A site that mixes exposed aromatic rings, scattered charges and bare backbone sets a binder a difficult problem: it must cover the greasy surfaces without stranding the polar groups between them. The target here, a DUF4843 domain-containing protein from Porphyromonadaceae, presents such a site across its helices and neighbouring loops, and the binder is a nanobody. All structures and binding changes described here come from computation, not from experiment.

Target sequence: MRKYIFYIIGILLIGACSKDEIEAFNTTRQYLFFEKSYADSITYSFFYYPDSTSLTVPVGIKLIGNTTNYDREFKLSVDTKNSTVETKHYSFPEKFLFRANRVVDTVYVKINNAADLREKSVRLVLKIEENALFLPGQYEYTRNVIRFSDIIAPPEWWNQTIIDSYLGPYTEKKFREFMKVTGVGDLTDLSSDTIWYLARSFKYYLLEKEKAGTPVIDEDGNNMNVPVIG

Starting nanobody: EVQLVESGGGLVQAGGSLRLSCAASGFSVSTSSIYWYRQAPGKEREWVAAILRTGSTDYADSVKGRFTISRDNSKNTVYLQMNSLKPEDTAVYYCNVYKIGLGGRTPAYWGQGTQVTVSS

Here is the predicted structure of the unmutated complex.
């Protein structure tokens, strides 16, 4: 308890203070924290959401203190020193509310895709601000980090077996098309039979596009293809 | 909430036909890839048919030419028409959908299954 202890002591020393004056200083504000620590960042890639230009990100908030039977406004801002986003990359609602009768709540922030995210990852650091009702708690939990881009490294599961027997060499365009067509973005824990039918179904989709005169073209300018047998 | 409910199973003589239904809620079949699997007693679950988001279809070799997958977007339902049924088609039939989530993780959502029994 920083300034309030000092003010309380100062008020009591200067003259007779009522208990109500001391309580008005110190008991009206509660502490807010993010559910995730600063070190516990979340990463999004628009790569996995090809039909979306924005994503709504849930942000967990904890209250240390007393609940109320009414909603209370709190303030989040962008920590510009620790962020790499530009204003185009995110949107805030008009206000953030901590809802009645809760000790944990969720608010939402939009992240927006942009052309530069095809080439870089950005970081949005949210900061809890002090206001009349709320104080930020420990530093570690008063910042929340959201990382996002529209790129991806080749996944580790796109290994030599996947290359040789199923999907062929990795290209970003092939992976985007595979996800678009199959609805699957991760083969890690799938059986070989499941991987086989997904790859085969993708192969037939590609062949149908070729037959229709609208082949899917890969990054090398050739018709996209896969080696899966069947 | 994503849900799938299979129906239309039953007992049928060899050479007969059944149509299975996979009714979806919490998502649209018109923009989803839906897969049919089956599991016979004592065997591993095996893939049977797929209808992709694009409308393209594919079938396991054991059912090709006998089974037809289709969808009705107005009813949010996928069908598996099974003709020329054989005793080896006896299984619990499941539909599923995969949904791409955070970091590309792709959980599968399954129905509870419908029993198909083909008597000889």
């Amino acid at each position: 308890m920083r300034k309030y202890i000092f003010y309380i002591i100062g008020i009591l020393l200067i003259g007779a203070c009522s208990k109500d004056e001391i309580e008005a200083f110190n008991t009206t504000r509660q502490y807010l924290f993010f559910e995730k620590s600063y070190a516990d960042s979340i990463t999004y890639s628009f790569f996995y959401y090809p039909d979306s230009t924005s994503l709504t990100v849930p942000v967990g908030i904890k209250l240390i203190g007393n609940t109320t039977n009414y909603d209370r406004e709190f303030k989040l801002s962008v920590d510009t020193k620790n962020s790499t986003v530009e204003t185009k990359h995110y949107s805030f609602p008009e206000k953030f509310l901590f809802r009645a009768n809760r000790v944990v709540d969720t608010v939402y922030v939009k992240i927006n895709n942009a052309a530069d995210l095809r080439e870089k990852s950005v970081r949005l650091v949210l900061k809890i601000e002090e206001n009349a009702l709320f104080l930020p708690g420990q530093y570690e939990y008063t910042r929340n980090v959201i990382r996002f881009s529209d790129i991806i490294a080749p996944p580790e599961w796109w290994n030599q077996t996947i290359i040789d027997s199923y999907l062929g060499p990795y290209t970003e365009k092939k992976f985007r098309e595979f996800m678009k067509v199959t609805g699957v973005g991760d083969l890690t824990d799938l059986s070989s039979d499941t991987i086989w039918y997904l790859a085969r179904s993708f192969k037939y989709y590609l062949l149908e596009k070729e037959k229709a005169g609208t082949p899917v073209i890969d990054e090398d300018g050739n018709n996209m293809n896969v080696p899966v047998i069947g | 909430e994503v849900q799938l409910v299979e129906s239309g199973g039953g007992l049928v003589q060899a050479g007969g036909s059944l149509r299975l239904s996979c009714a979806a809620s919490g998502f649209s079949v018109s923009t989803s890839s839906i897969y049919w699997y089956r599991q016979a007693p004592g065997k591993e679950r095996e893939w049977v048919a797929a209808i992709l988001r694009t409308g393209s279809t594919d079938y396991a070799d054991s059912v090709k030419g006998r089974f037809t997958i289709s969808r009705d977007n107005s009813k949010n339902t996928v069908y598996l028409q099974m003709n020329s049924l054989k005793p080896e088609d006896t299984a619990v039939y499941y539909c599923n959908v995969y949904k791409i989530g955070l970091g590309g993780r792709t959980p599968a959502y399954w129905g509870q299954g419908t029993q198909v029994t083909v008597s000889s």

Residues are numbered sequentially along each chain, without an antibody numbering scheme. In the starting model, the nanobody's CDR2 lies along the target helix bearing R200, S201, Y204, Y205 and E208. CDR1 hydrogen-bonds to the target backbone at V181 and T182, while CDR3 covers the target's G183 to D186 loop and reaches Y44 and Y48. Each design mutates the working design, the best one so far, and is compared with it.

The first design, S56->T/T57->L/I100->V, is predicted to improve binding. In CDR2, T56 keeps the serine's hydrogen bond to target E208 and, with its added methyl group, also packs against Y204, Y205 and E208. L57 only grazes target Y204. In CDR3, the shorter V100 gives up target M179 and V184 but makes a backbone hydrogen bond with G183. Nearby, binder A60 gains contact with target Y197 as binder Y35 and Y37 lose it. The extra packing at 56 is a plausible source of the gain, though no mutation is tested alone. This becomes the working design.

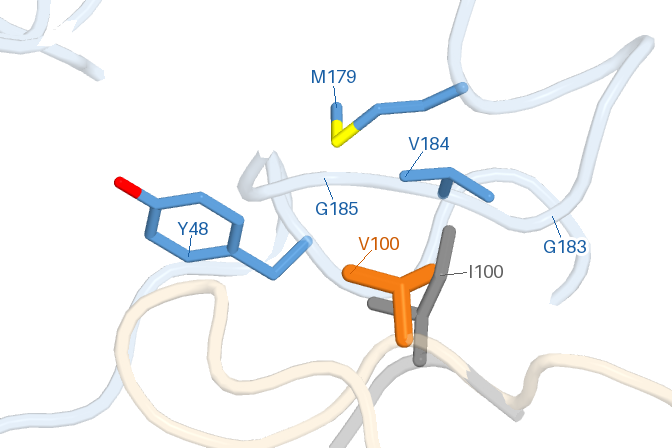
The I100->V mutation near target Y48, M179 and G183 to G185, with the old side chain gray, the new one orange and target residues blue. Throughout, dashed lines are the polar contacts of just the one model drawn; the text counts only contacts that most of the models share.

R53->K/D58->F/V100->I is predicted to impair binding severely. In the working design, binder R53 forms a salt bridge with target D51, and binder D58 pairs with target R200 and hydrogen-bonds to S201. Lysine keeps the charge at 53 but changes its reach and geometry, phenylalanine removes the charge at 58, and isoleucine restores the original residue at 100. No reliable bound arrangement emerges, so the contacts cannot show which change matters.

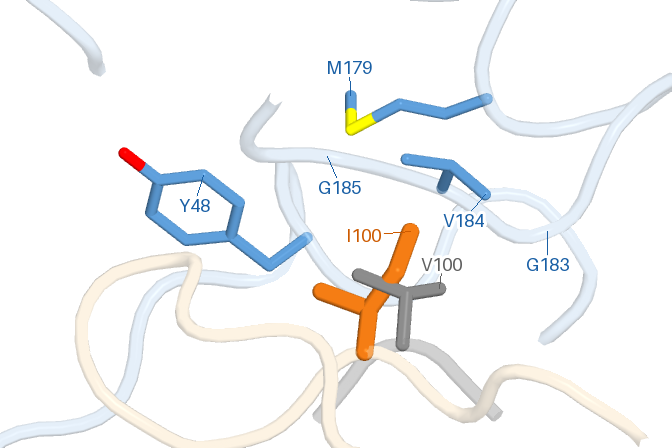
V100->I beside target Y48, M179, G183, V184 and G185.

With R53->K/D58->F/R105->K, predicted binding again falls sharply, and the nanobody cannot be placed with confidence. R105, in CDR3, has no stable target contact to lose. Suspicion therefore falls on the two CDR2 mutations shared with the previous design, without separating them.

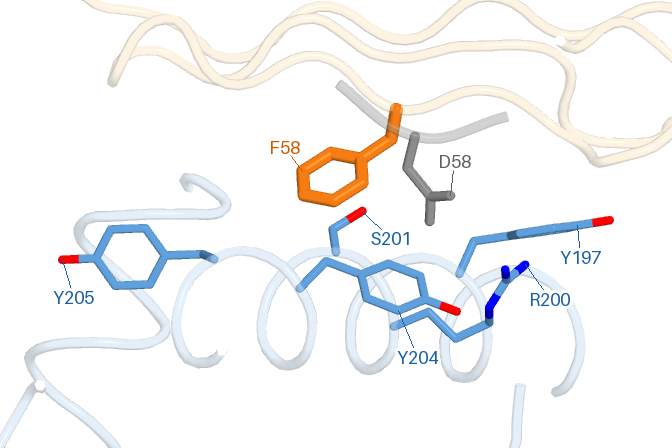
D58->F among target Y197, R200, S201, Y204 and Y205.

D58->F/V100->I/P107->T is predicted to improve binding. F58 sacrifices the salt bridge and hydrogen bond, but its ring packs against target Y197, R200, S201 and Y204. An arginine offers a flat face and a hydrocarbon stem as well as a charge, so with two tyrosines nearby this patch can suit an aromatic residue. I100 regains target M179 and V184, while position 107 in CDR3 has no lasting contact before or after. Framework Y37 and W47 pick up contacts with target T194 and D193, and binder Y59 loses a backbone hydrogen bond to R200.

All three mutations enter the working design. Since F58 and I100 are tolerated here, R53->K becomes the likeliest cause of the two preceding setbacks, although a compensating effect of T107 cannot be excluded.

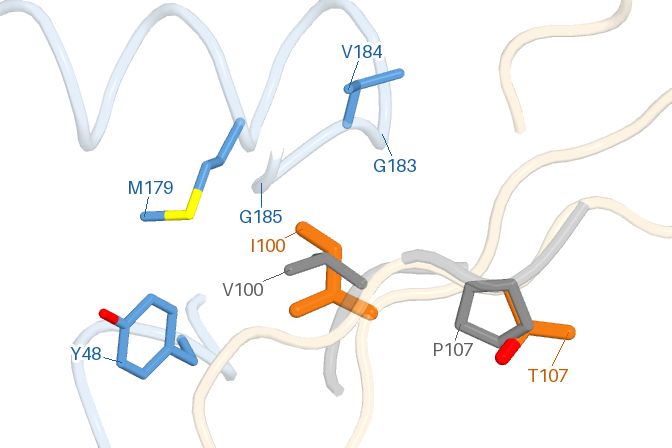
V100->I/P107->T, shown with target Y48, M179 and G183 to G185.

For T56->F/Y98->F/G104->F, the prediction is a large loss of binding, with no dependable model of the complex. Phenylalanine at 56 cannot hydrogen-bond to target E208. In CDR3, position 98, which rests on target V184, loses its hydroxyl, and a bulky ring replaces a glycine that skims target Y48, G185 and D186. Lost polar bonding and crowding are both possible explanations.

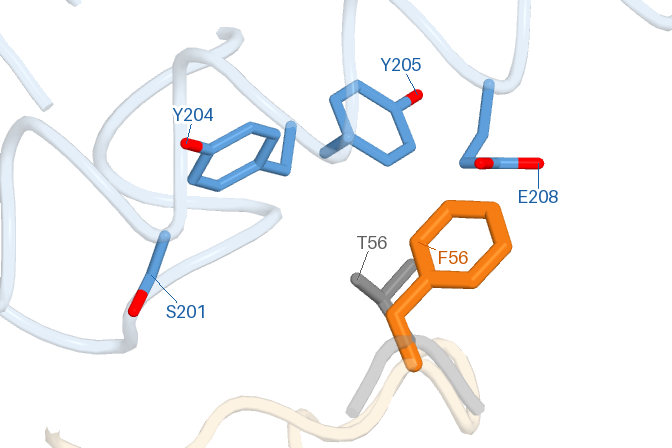
T56->F next to target S201, Y204, Y205 and E208.

Y35->L/Y98->W/G103->S is also expected to impair binding greatly. In CDR1, Y35 hydrogen-bonds to the backbone of target T182 and packs against L198, whereas leucine merely brushes V184 and L190. The larger W98 leaves target V184 for M179, G185 and D186, and S103 in CDR3 finds the backbone of target P50. The whole nanobody shifts, suggesting that these new contacts do not make up for disturbing the original fit.

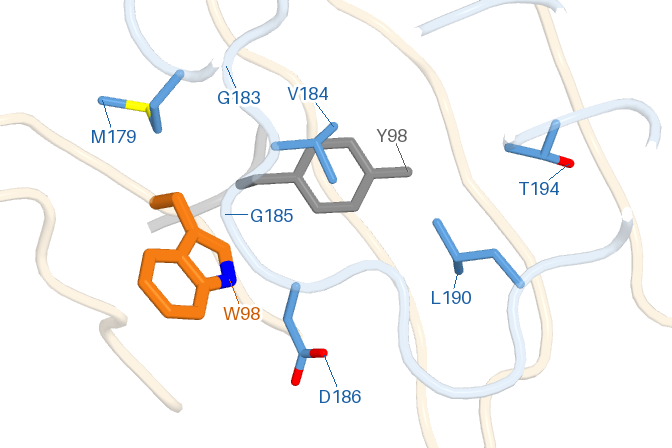
Y98->W with target M179, G183 to D186, L190 and T194.

L52->N/I100->G/T106->K causes a steep drop in predicted binding and leaves the binding mode unresolved. A polar amide replaces the CDR2 leucine lying against target V181 and S201, and glycine removes the side chain spanning target Y48, M179 and G183 to G185. Lysine displaces a CDR3 threonine that hydrogen-bonds to the target backbone at G185 and D186. Any of these could be costly.

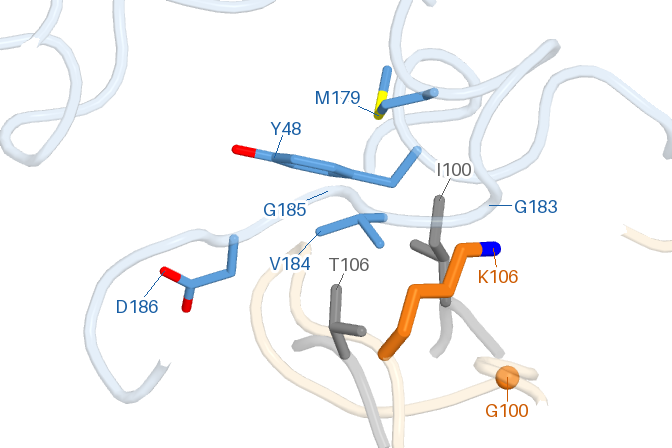
T106->K/I100->G overlaid on the working design's pose, near target Y48, M179 and G183 to D186.

Predicted binding is much weaker for S33->N/I100->M/G104->L, which likewise yields no trustworthy complex. S33, in CDR1, hydrogen-bonds to the backbone of target V181, where asparagine may be too long. Methionine keeps position 100 hydrophobic but trades a branched shape for a flexible chain, and leucine adds bulk at 104. The individual effects remain unknown.

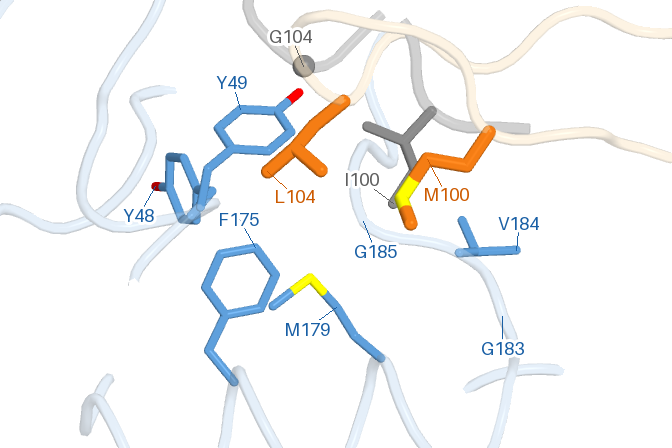
I100->M/G104->L near target Y48, Y49, F175, M179 and G183 to G185.

S33->D/R53->N/L102->V is predicted to impair binding heavily. The nanobody adopts a different pose, in which D33 forms a salt bridge with target K62 in place of the serine's contacts with V181 and T182. N53 loses the pairing with target D51, and V102 in CDR3 loses the leucine's contacts with target Y44 and Y49. A new salt bridge is little consolation when the established interface is abandoned.

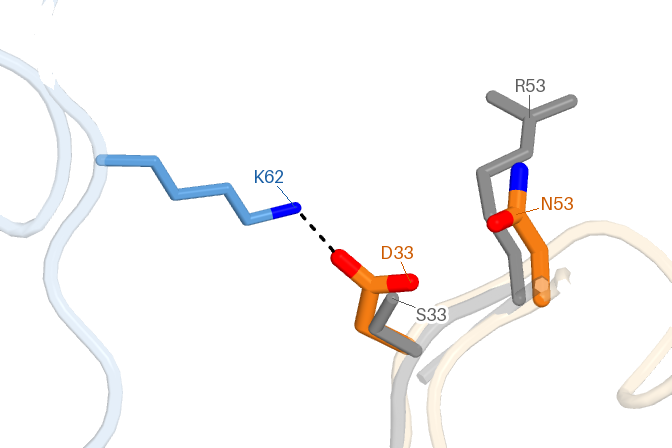
S33->D/R53->N with target K62, the previous binder overlaid on the new pose.

R53->N/T54->Y/F58->W brings a large predicted loss. N53 hydrogen-bonds to the backbone of target K180 but has no charge to offer D51. In CDR2, Y54 packs against target K180, whereas threonine touched Y205. Despite its larger ring, W58 retains only target R200 and Y204, and framework contacts with target D193, T194 and Y197 disappear. More aromatic surface does not guarantee more packing.

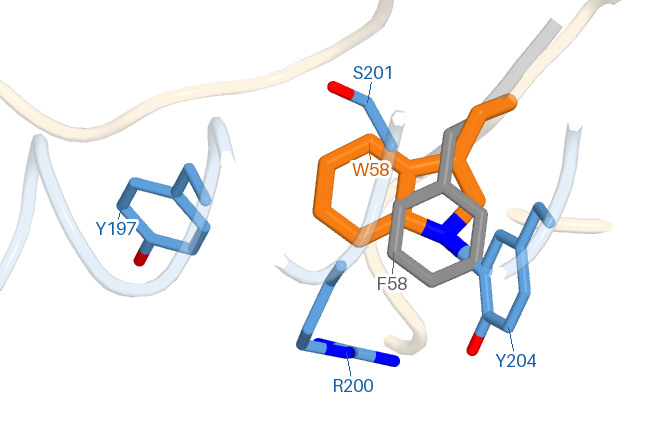
F58->W facing target Y197, R200, S201 and Y204.

T56->L/F58->E/G101->P is computed to bind far more weakly. L56 loses the hydrogen bond to target E208 and keeps only Y205. E58 touches target S201 and Y204 without recovering the salt bridge to R200 that aspartate made. In CDR3, P101 preserves the backbone hydrogen bond to target Y49, and neighbouring residues gain some packing, so the thinner CDR2 interface is the more evident weakness.

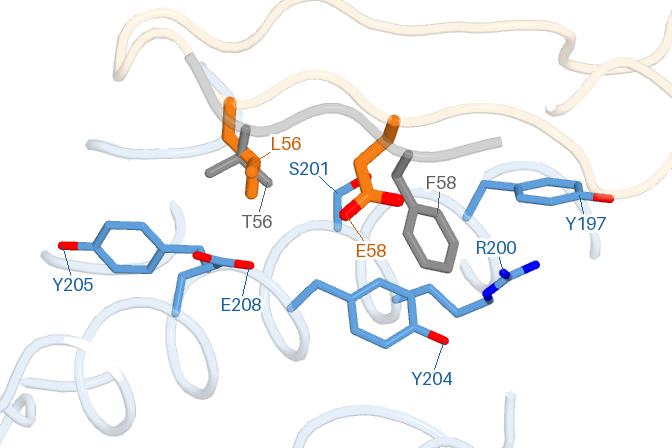
F58->E/T56->L along target Y197, R200, S201, Y204, Y205 and E208.

L52->F/F58->R/G101->V impairs predicted binding drastically, and no convincing docked structure results. Arginine at 58 would put a positive charge beside target R200, phenylalanine enlarges the residue against target V181, and valine restricts a flexible CDR3 backbone. These are reasonable concerns, but there are no contacts to confirm them.

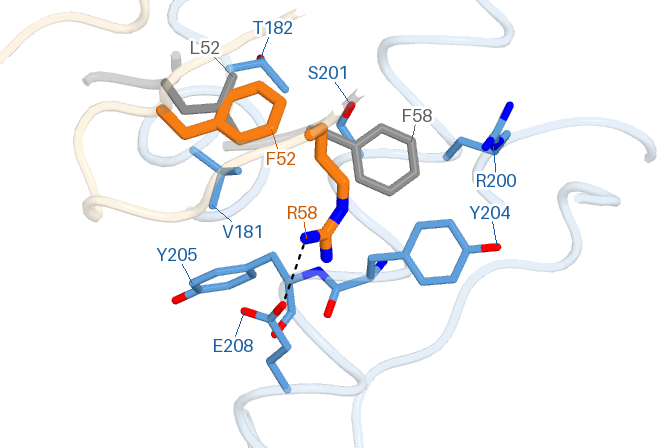
F58->R/L52->F near target V181, T182, R200, S201, Y204, Y205 and E208.

Y35->H/L52->W/T54->V is predicted to impair binding substantially. W52 spreads onto target T182, F202 and Y205 and hydrogen-bonds to Y197. H35 also bonds to target Y197, giving up the tyrosine's link to the T182 backbone, while V54 trades target Y205 for V181. Binder T56 loses target Y204, and binder K64 approaches the like-charged target R200. These costs may matter, but the many new contacts make the size of the loss hard to explain.

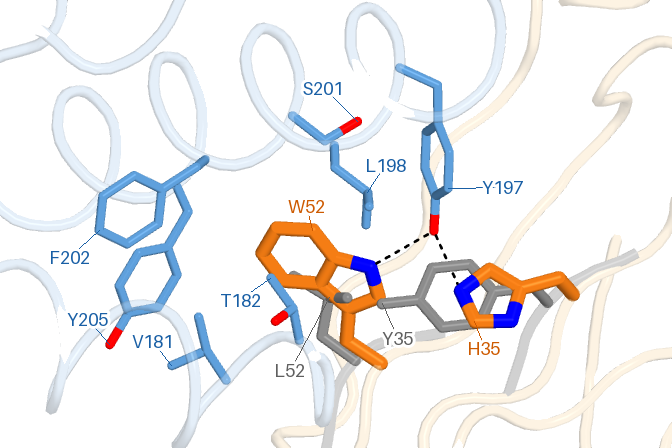
L52->W/Y35->H among target V181, T182, Y197, L198, S201, F202 and Y205.

With L57->W/F58->L/Y98->F, predicted binding suffers badly. W57 remains as peripheral to target Y204 as leucine was, and F98 still rests on target V184. L58 keeps target R200, S201 and Y204 but no longer reaches Y197, and the framework contacts with target D193 and T194 are lost. This hints that hydrophobicity alone is insufficient at 58, although such modest changes do not fully account for the result.

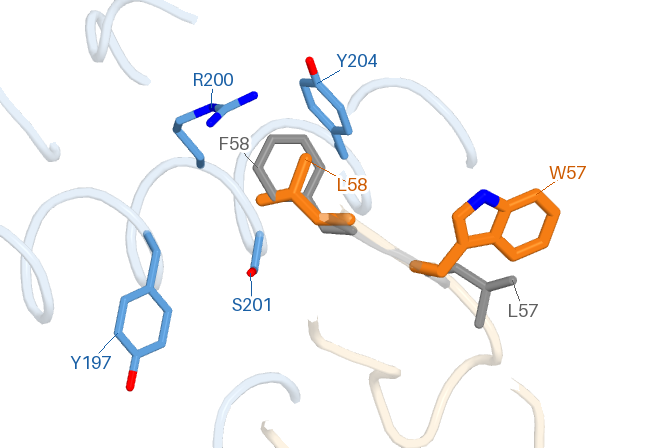
F58->L/L57->W beside target Y197, R200, S201 and Y204.

The best design overall is the one produced by D58->F/V100->I/P107->T. Relative to the start it carries S56->T/T57->L/D58->F/P107->T, with position 100 back to isoleucine. Its interface is modelled with confidence, and it is predicted to bind far better than the starting nanobody.

Best design: EVQLVESGGGLVQAGGSLRLSCAASGFSVSTSSIYWYRQAPGKEREWVAAILRTGTLFYADSVKGRFTISRDNSKNTVYLQMNSLKPEDTAVYYCNVYKIGLGGRTTAYWGQGTQVTVSS

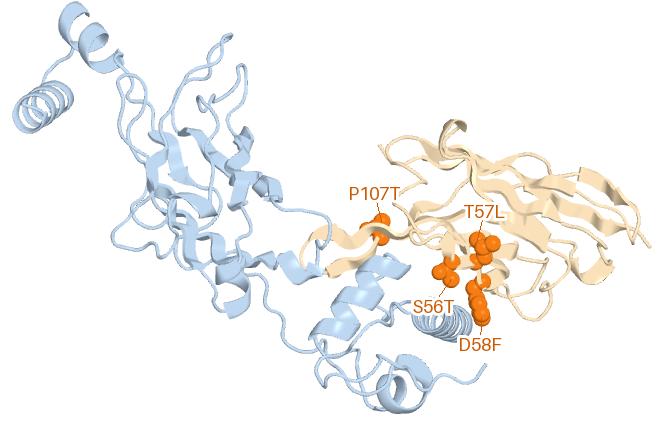
The complete final complex, with the target pale blue, the binder pale orange and side chains that differ from the start as orange spheres.

Because the mutations come in groups, the preferences at single positions remain inferences. Along the target helix, the predictions favor phenylalanine at binder position 58, against Y197, R200, S201 and Y204, and a small hydroxyl-bearing residue at 56, preferably threonine, to reach E208. They favor keeping binder R53 for target D51 and the moderately sized L52 against target V181. Near the target's 181 to 186 stretch, they favor binder S33, Y35 and T106 for backbone hydrogen bonds, with Y98 and a branched hydrophobic residue at 100 for packing, while binder L102 covers target Y44. Positions 57 and 107 contribute little direct contact. The changes to avoid, by these predictions, are replacing R53, even with lysine, removing the hydroxyls at 35 and 56, enlarging L52 or the CDR3 glycines, and exchanging F58 for a charged, aliphatic or bulkier side chain.